The target was a bacterial DUF433 domain-containing protein: MSALVTVHIHLDNAGVAWIDDSNIKVIEVVLDKLAHGWNPEEIHAQHPQLSLAQIHAALSYYYDHQLDIDRAIEQELREVERMKPAVTQSALRKRLRATGQLP

The starting nanobody, numbered sequentially along its chain, was: QVQLVESGGGLVQAGGSLRLSCTASGYPVDLLEMAWYRQAPGKERELVAAIKTNDRLDYADSVKGRFTISRDNTKNTVSLQMDSLKPEDTAVYYCNALKHGRFGLKDEEFWGQGTQVTVSS

Here is the predicted structure of the unmutated complex.
Amino acid sequence: MSALVTVHIHLDNAGVAWIDDSNIKVIEVVLDKLAHGWNPEEIHAQHPQLSLAQIHAALSYYYDHQLDIDRAIEQELREVERMKPAVTQSALRKRLRATGQLP
Amino acid sequence: QVQLVESGGGLVQAGGSLRLSCTASGYPVDLLEMAWYRQAPGKERELVAAIKTNDRLDYADSVKGRFTISRDNTKNTVSLQMDSLKPEDTAVYYCNALKHGRFGLKDEEFWGQGTQVTVSS
Repeated sequence: MSALVTVHIHLDNAGVAWIDDSNIKVIEVVLDKLAHGWNPEEIHAQHPQLSLAQIHAALSYYYDHQLDIDRAIEQELREVERMKPAVTQSALRKRLRATGQLP
Repeated sequence: QVQLVESGGGLVQAGGSLRLSCTASGYPVDLLEMAWYRQAPGKERELVAAIKTNDRLDYADSVKGRFTISRDNTKNTVSLQMDSLKPEDTAVYYCNALKHGRFGLKDEEFWGQGTQVTVSS
């Protein structure tokens, strides 16, 4: 059973945050924002099954946990680069540096 | 470390049924995203069915209405009930588990050895 964290956001038993009863995790919306620099309307265009209210709720959750989420994403990026320095990873890293979220 | 063991594969005639079982050890299945994939000779491995950590189910269009994924937390198993089997369902079926890291980021993925399902006409 999920526990409601805020309007539209539920945590499951594994601690994963989900957007209502959708198959979309909060982190997927966050990564869309961070990797592409999309605003909520652009995210909505890519996920028309989600309402703007749901997208804003996911982003609100992100900002409430931003330091921890950013550190977790940075840690994952360092692990991938250590094992396989792929060009596709550099786009996300460049976006994060441009926004001041990585050095 | 999660280990996955599949069972229940075999030979069955078209229209028949099989039930696949996947037993996990080392971690509770209700904290894993569990899935069944299949791969026919010469084809790419494809998702068949998944059960998410929030209990949501996902099915490939080709199996909707015929296959049912379920989880038994007491036995730490995930099952795939396959009804109305067709020759095109012939494939090696693999159990898959995804353990989530912090905030739902992907962490570790585990695969079983696979079990052969052969549907004769």

Every structure and outcome here was a computed prediction, not a laboratory measurement.

We begin with Asp55Gly/His100Pro. The binder's Asp55, in CDR2, grazed target Met1, and His100, in CDR3, rested on target Val16. This variant was predicted to be the weaker binder, so the starting design remained the current lead. No reliable pose emerged; proline may have distorted CDR3, but the swaps were not separated.

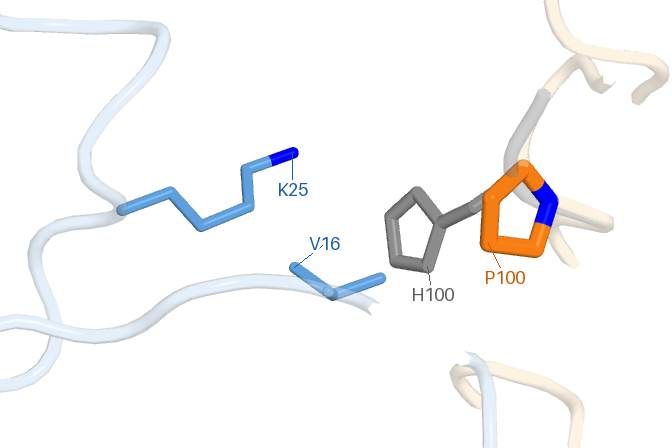
His100Pro is overlaid on the earlier pose near target Val16 and Lys25, with the old side chain gray, the new orange and the target's residues blue. Throughout, dashed lines are the polar contacts of just the one model drawn; the text goes by what most predictions agree on, which may be fewer bonds.

In Asn54Arg/Phe103Tyr, the old asparagine touched target Trp18, and the phenylalanine lay against the target's helical His65, Asp68, Ile69 and Ala72. The pair improved predicted binding and became the current lead. Arg54 reached target His10, hydrogen-bonded to the Asp20 backbone and formed a salt bridge with Asp21, while Tyr103 kept most of the helix contacts. A positive charge beside an acidic loop plausibly helped, though either swap could have contributed.

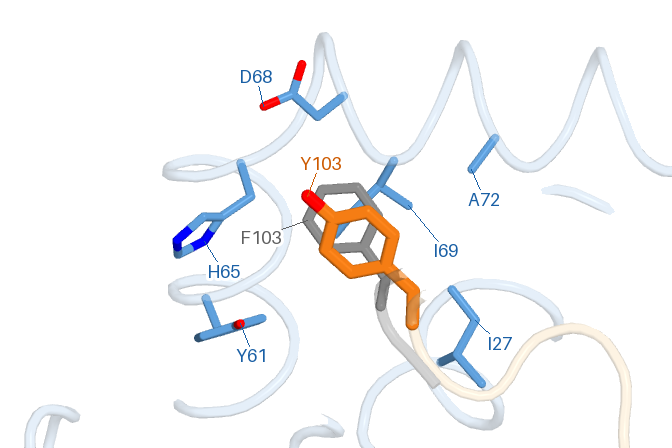
Phe103Tyr is shown with target His65, Asp68, Ile69 and Ala72.

Arg54Tyr/Tyr103Arg/Glu109Arg changed both of those residues, plus a glutamate without a steady partner. Modelled engagement of the target waned sharply. The binder found no dependable placement, perhaps because it gave up the salt bridge and the ring against the helix together.

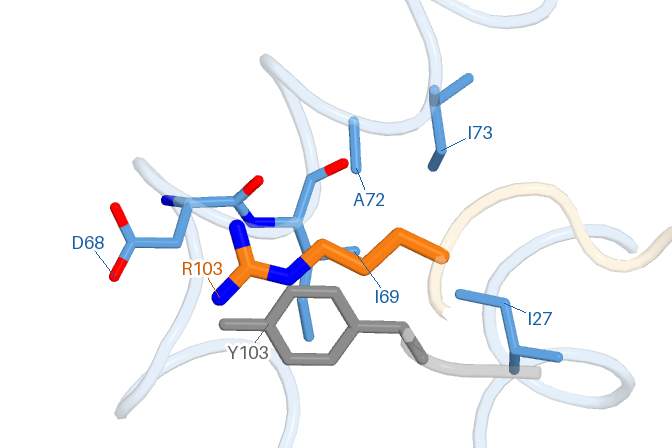
Tyr103Arg is overlaid on the earlier pose near target Asp68, Ile69 and Ala72.

Leu31Ile/Thr53Ala/Tyr103Arg altered that ring, a CDR1 leucine touching target Asn13 and Ala14, and a threonine touching target Asp12 and Trp18. The combination impaired predicted binding. Ile31 kept its partners, Ala53 lost target Asp12, and Arg103 formed a salt bridge with target Asp68 but left Ile69. The charge pair may have been poor compensation for lost packing.

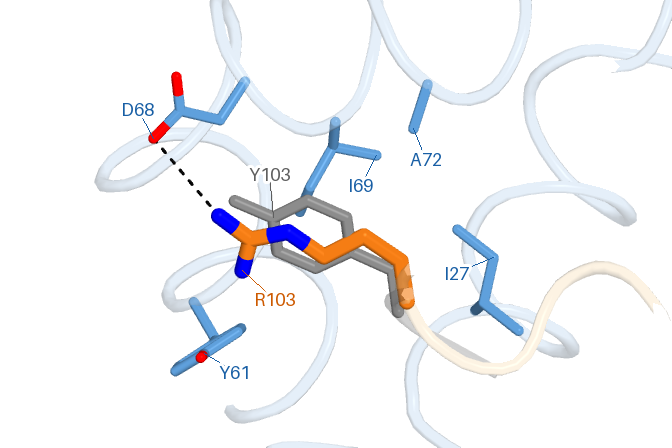
Tyr103Arg appears with target Tyr61, Asp68, Ile69 and Ala72.

Leu31Phe/Tyr103Trp enlarged the side chains facing the target's Asn13 loop and Asp68 helix. It was predicted to be a far weaker binder. No convincing pose formed, possibly because one or both sites lacked room.

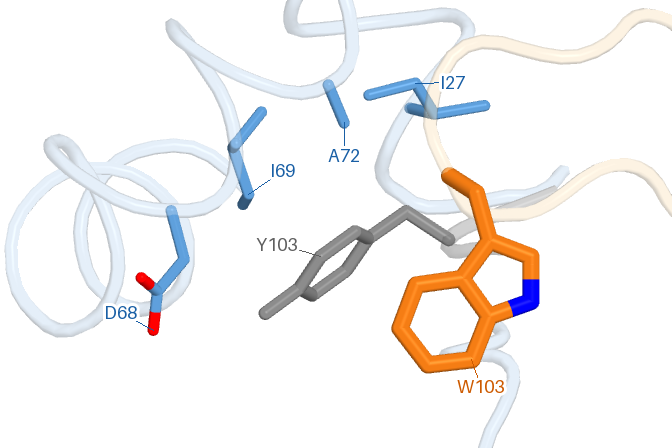
Tyr103Trp is overlaid on the earlier pose near target Ile27, Asp68, Ile69 and Ala72.

Gly104Gln replaced a CDR3 glycine whose backbone hydrogen-bonded to target Lys25. The swap made the modelled nanobody bind worse. Glutamine reached target Glu76, but the backbone bond disappeared, and binder Leu105 came off target Ile27 and Ala72. Glycine's size or flexibility probably let the loop seat that leucine.

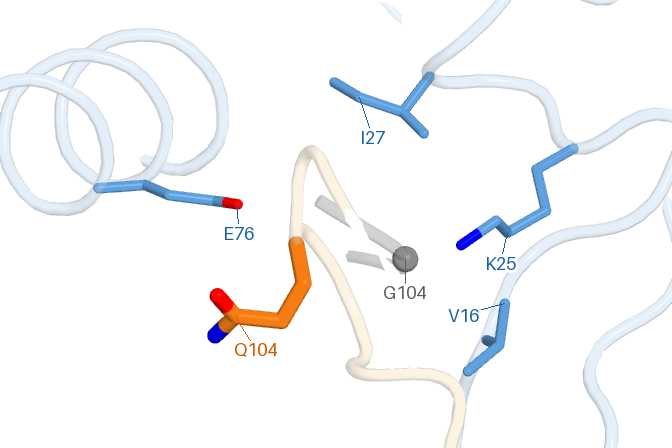
Gly104Gln is shown with target Val16, Lys25, Ile27 and Glu76.

In Asp55Glu/Tyr103Asn/Asp107Lys, the old Asp55 had no steady partner, Tyr103 lay on the target helix, and Asp107 formed a salt bridge with target Lys25. Predicted engagement fell steeply, leaving no trustworthy pose. Losing the ring and setting lysine against lysine were both plausible causes.

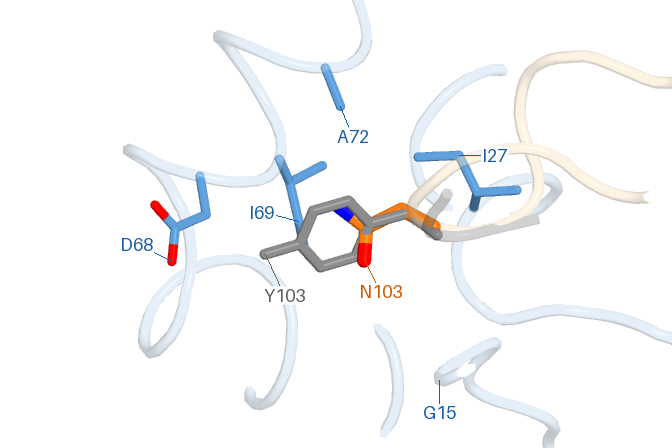
Tyr103Asn appears with target Ile27, Asp68, Ile69 and Ala72.

Asp55Ser/Gly101Lys changed the same unengaged aspartate and a glycine that skimmed target Val16. It impaired computed binding. Ser55 found no partner, and Lys101 only brushed target Val16 and Glu76. Meanwhile, binder Gly104 lost its bond to target Lys25, and Leu105 left target Ala72 and Ile73, suggesting that CDR3 had been unseated.

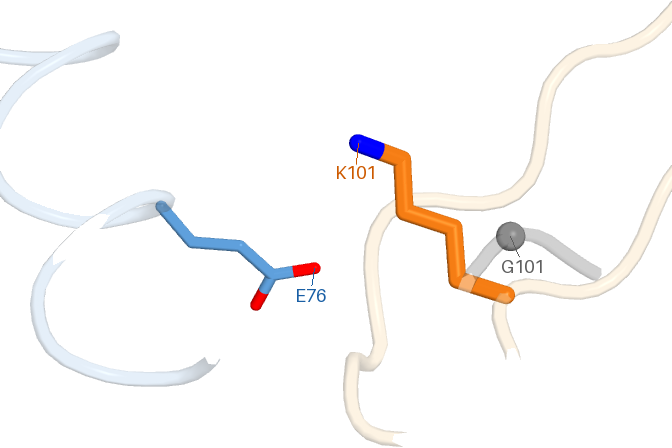
Gly101Lys is shown with target Glu76.

Arg56Lys/Tyr103Phe exchanged an arginine hydrogen-bonded to target Asn23 and removed the hydroxyl from the helix-facing ring. The prediction was a much weaker binder, with no settled pose. Phe103 had been compatible with the starting complex, so the arginine may have mattered, but no contacts were available to explain the drop.

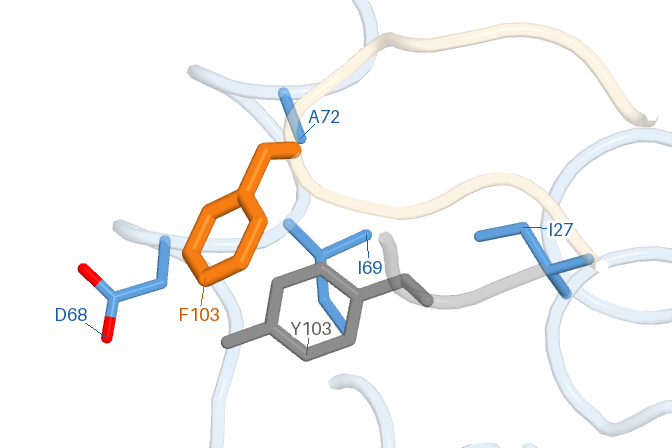
Tyr103Phe is overlaid on the earlier pose near target Asp68, Ile69 and Ala72.

Leu31Ala trimmed the binder leucine lying against target Asn13 and Ala14. It made the modelled nanobody bind better and joined the current lead. Alanine kept only the Ala14 contact, so added contacts did not explain the gain. A small residue may have fitted this loop more easily, consistent with the earlier isoleucine and phenylalanine variants, although those carried other swaps.

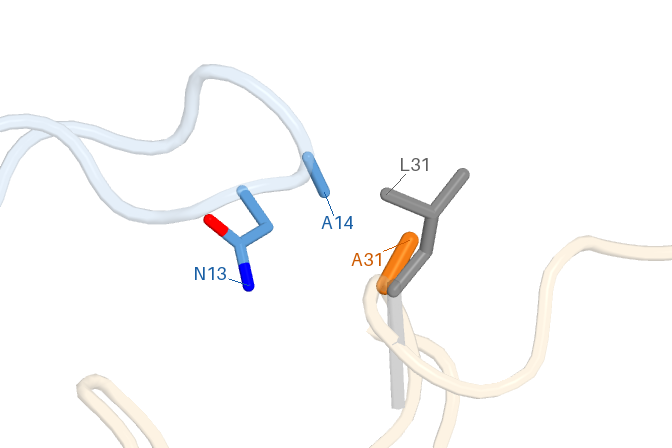
Leu31Ala appears with target Asn13 and Ala14.

His100Tyr/Tyr103Phe changed the helix-facing tyrosine and a histidine that by then touched target Trp18 and hydrogen-bonded to Lys25. Computed engagement dropped greatly, and no credible pose remained. Extra bulk at position 100 or the missing hydroxyl at 103 could have been responsible.

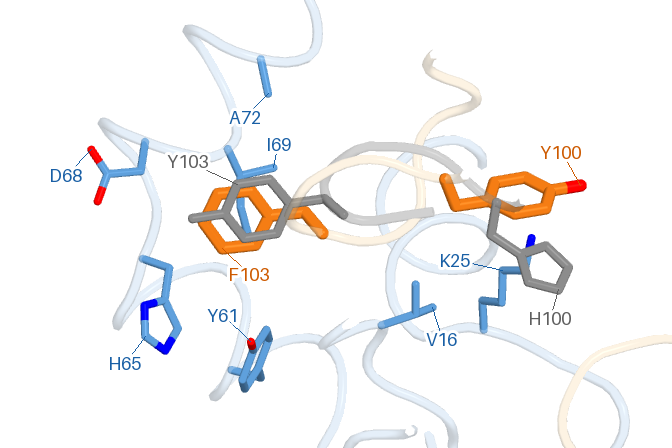
His100Tyr and Tyr103Phe are shown with target Val16, Lys25, Asp68 and Ile69.

In Asp30Glu/Lys52Asn, the aspartate's backbone bonded to target Asn13, while the lysine had no lasting contact. The pair improved predicted binding and was carried forward. Glu30 kept the bond and also leaned on Asn13; Asn52 stayed unengaged. Binder Thr53 left target Trp18 and gained hydrogen bonds to Asp12 and Asn13, while Arg54 released the target's Asp20 backbone. The benefit may have been partly indirect, through CDR2 settling against the target loop.

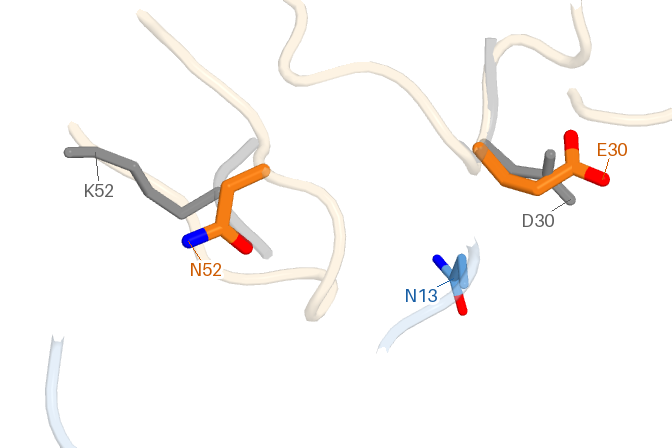
Asp30Glu and Lys52Asn appear with target Asn13.

Next came Arg54Glu/Lys106Leu. In the current lead, Arg54 lay against target Asp12 and Trp18 and hydrogen-bonded to Asn23 and the Ser22 backbone; Lys106 touched target Glu76. This variant was predicted to be by far the weaker binder. The pose shifted, with Glu54 bonding to target His10 and Leu106 meeting target Glu76 and Val80. An acid probably suited this acidic loop region poorly, though its effect was not isolated.

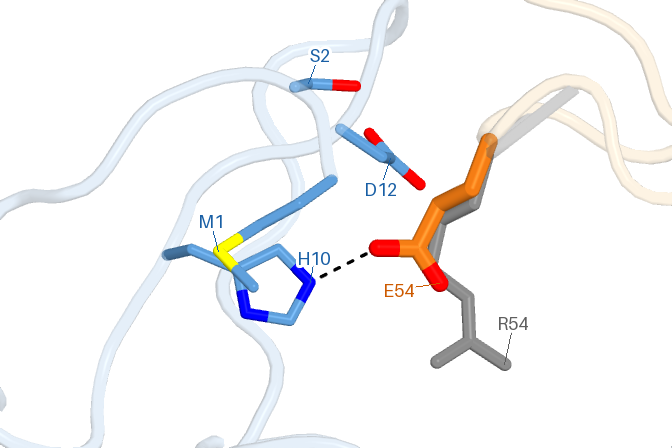
Arg54Glu is shown near target His10 and Asp12, with the old binder overlaid on the new pose.

Asp55Ser/Tyr103Ala replaced an aspartate, by then hydrogen-bonded to target Asn13, and the ring on the target helix. It made predicted binding much worse. No pose could be assigned with confidence; alanine presumably could not cover the helix, and serine may have missed Asn13.

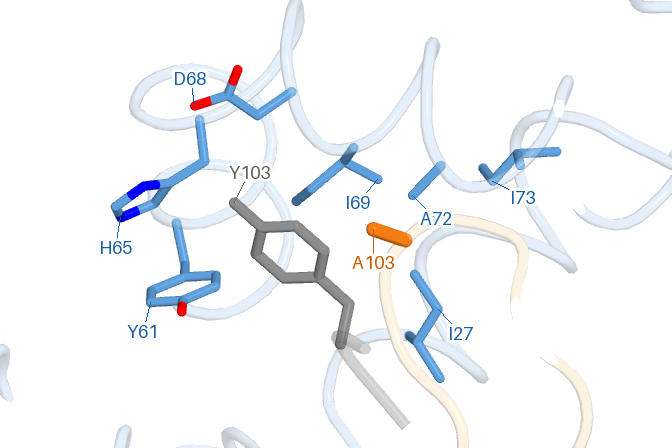
Tyr103Ala is overlaid on the earlier pose near target Asp68, Ile69 and Ala72.

Glu30Leu/His100Gln/Lys106Ser changed residues contacting target Asn13, Lys25 and Glu76, respectively. Modelled engagement intensified, and this became the current lead. Leu30 preserved the Asn13 contacts, Ser106 merely grazed Glu76, and Gln100 hydrogen-bonded to target Asp12 and Lys25 while touching Val16. An amide can donate to an acid and accept from an amine, a plausible benefit, although the three swaps shared the credit.

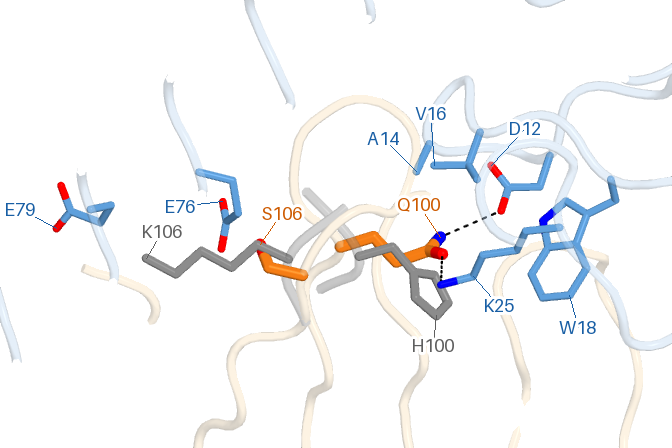
His100Gln and Lys106Ser appear with target Asp12, Val16, Lys25 and Glu76.

Arg54Tyr/Ser106Ala replaced the arginine bonded to target Ser22 and Asn23 and the serine skimming target Glu76. It severely impaired predicted binding. Tyr54 still touched target Asp12 and Trp18 but made neither hydrogen bond, and binder Asp55 lost its bond to target Asn13. Ala106 sat much as serine had, so the lost polar contacts seemed the likelier cause.

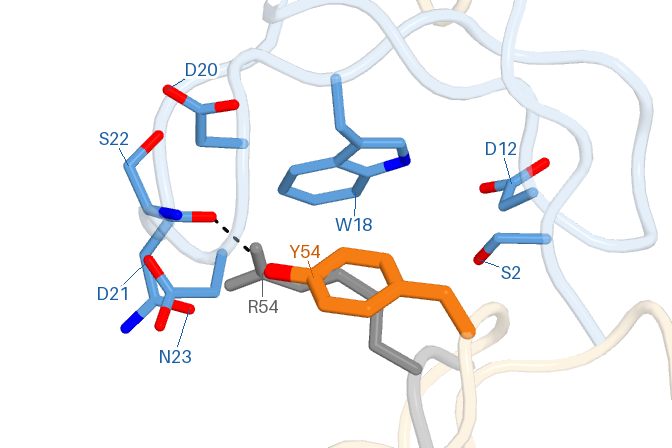
Arg54Tyr is shown with target Asp12, Trp18, Ser22 and Asn23.

In Thr53Asn/Gln100Met/Leu105Tyr, the threonine bonded to target Asp12 and Asn13, the glutamine bridged target Asp12 and Lys25, and the leucine nestled among target Ile27, Leu31, Ala72 and Ile73. The variant was predicted to be a far weaker binder. Neither Asn53 nor Met100 hydrogen-bonded to Asp12, and in a shifted pose Tyr105 left target Ala72 and reached Glu76 and Leu77. Lost bonds and a crowded hydrophobic patch may both have contributed.

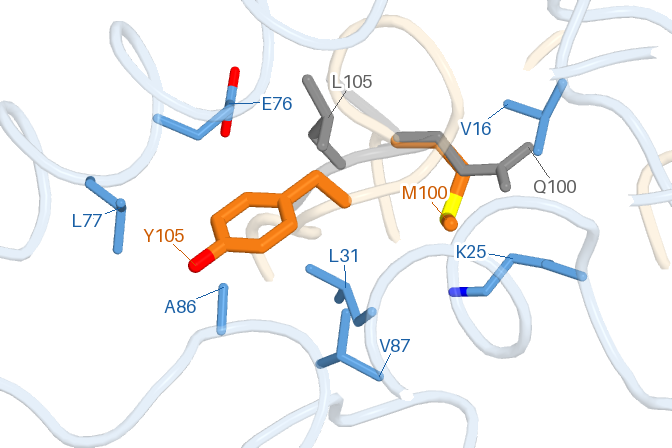
Leu105Tyr and Gln100Met appear near target Lys25, Leu31, Glu76 and Leu77, with the old binder overlaid on the new pose.

The best design carried Asp30Leu/Leu31Ala/Lys52Asn/Asn54Arg/His100Gln/Phe103Tyr/Lys106Ser and was predicted, with a confident interface, to bind far better than the start: QVQLVESGGGLVQAGGSLRLSCTASGYPVLALEMAWYRQAPGKERELVAAINTRDRLDYADSVKGRFTISRDNTKNTVSLQMDSLKPEDTAVYYCNALKQGRYGLSDEEFWGQGTQVTVSS

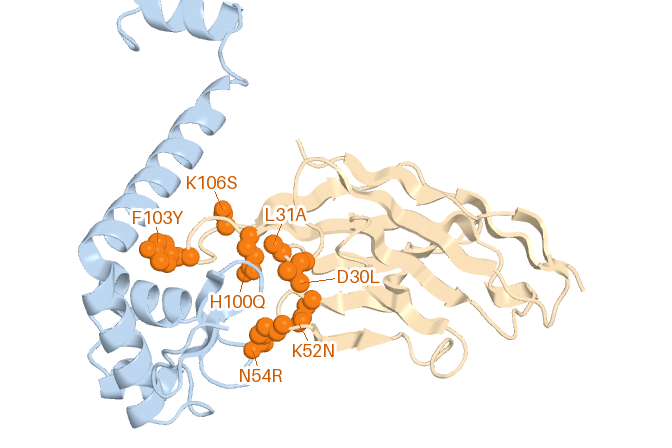
The final complex shows the target in pale blue, the binder in pale orange and the changed side chains as orange spheres.

So what did this target want? Along its polar loops, the predictions favored a hydrogen-bond network: binder Thr53 to target Asp12 and Asn13, Arg54 to target Ser22 and Asn23, Asp55 to target Asn13, Arg56 to target Asp21, and Gln100 between target Asp12 and Lys25. They preferred a small alanine at binder position 31, while position 30 bonded through its backbone and accepted different side chains.

Against the target's helices, they favored the binder's aromatic Tyr103, which finally also hydrogen-bonded to target Asp68 beside a salt bridge from binder Arg102, followed by a flexible Gly104 and an aliphatic Leu105. They disfavored adding a long side chain at 104, and went against variants that replaced Arg54 or Tyr103 or added bulk at 31, 101 or 105. Only the swaps Leu31Ala and Gly104Gln were tested alone, so the other preferences remained inferences from combined changes.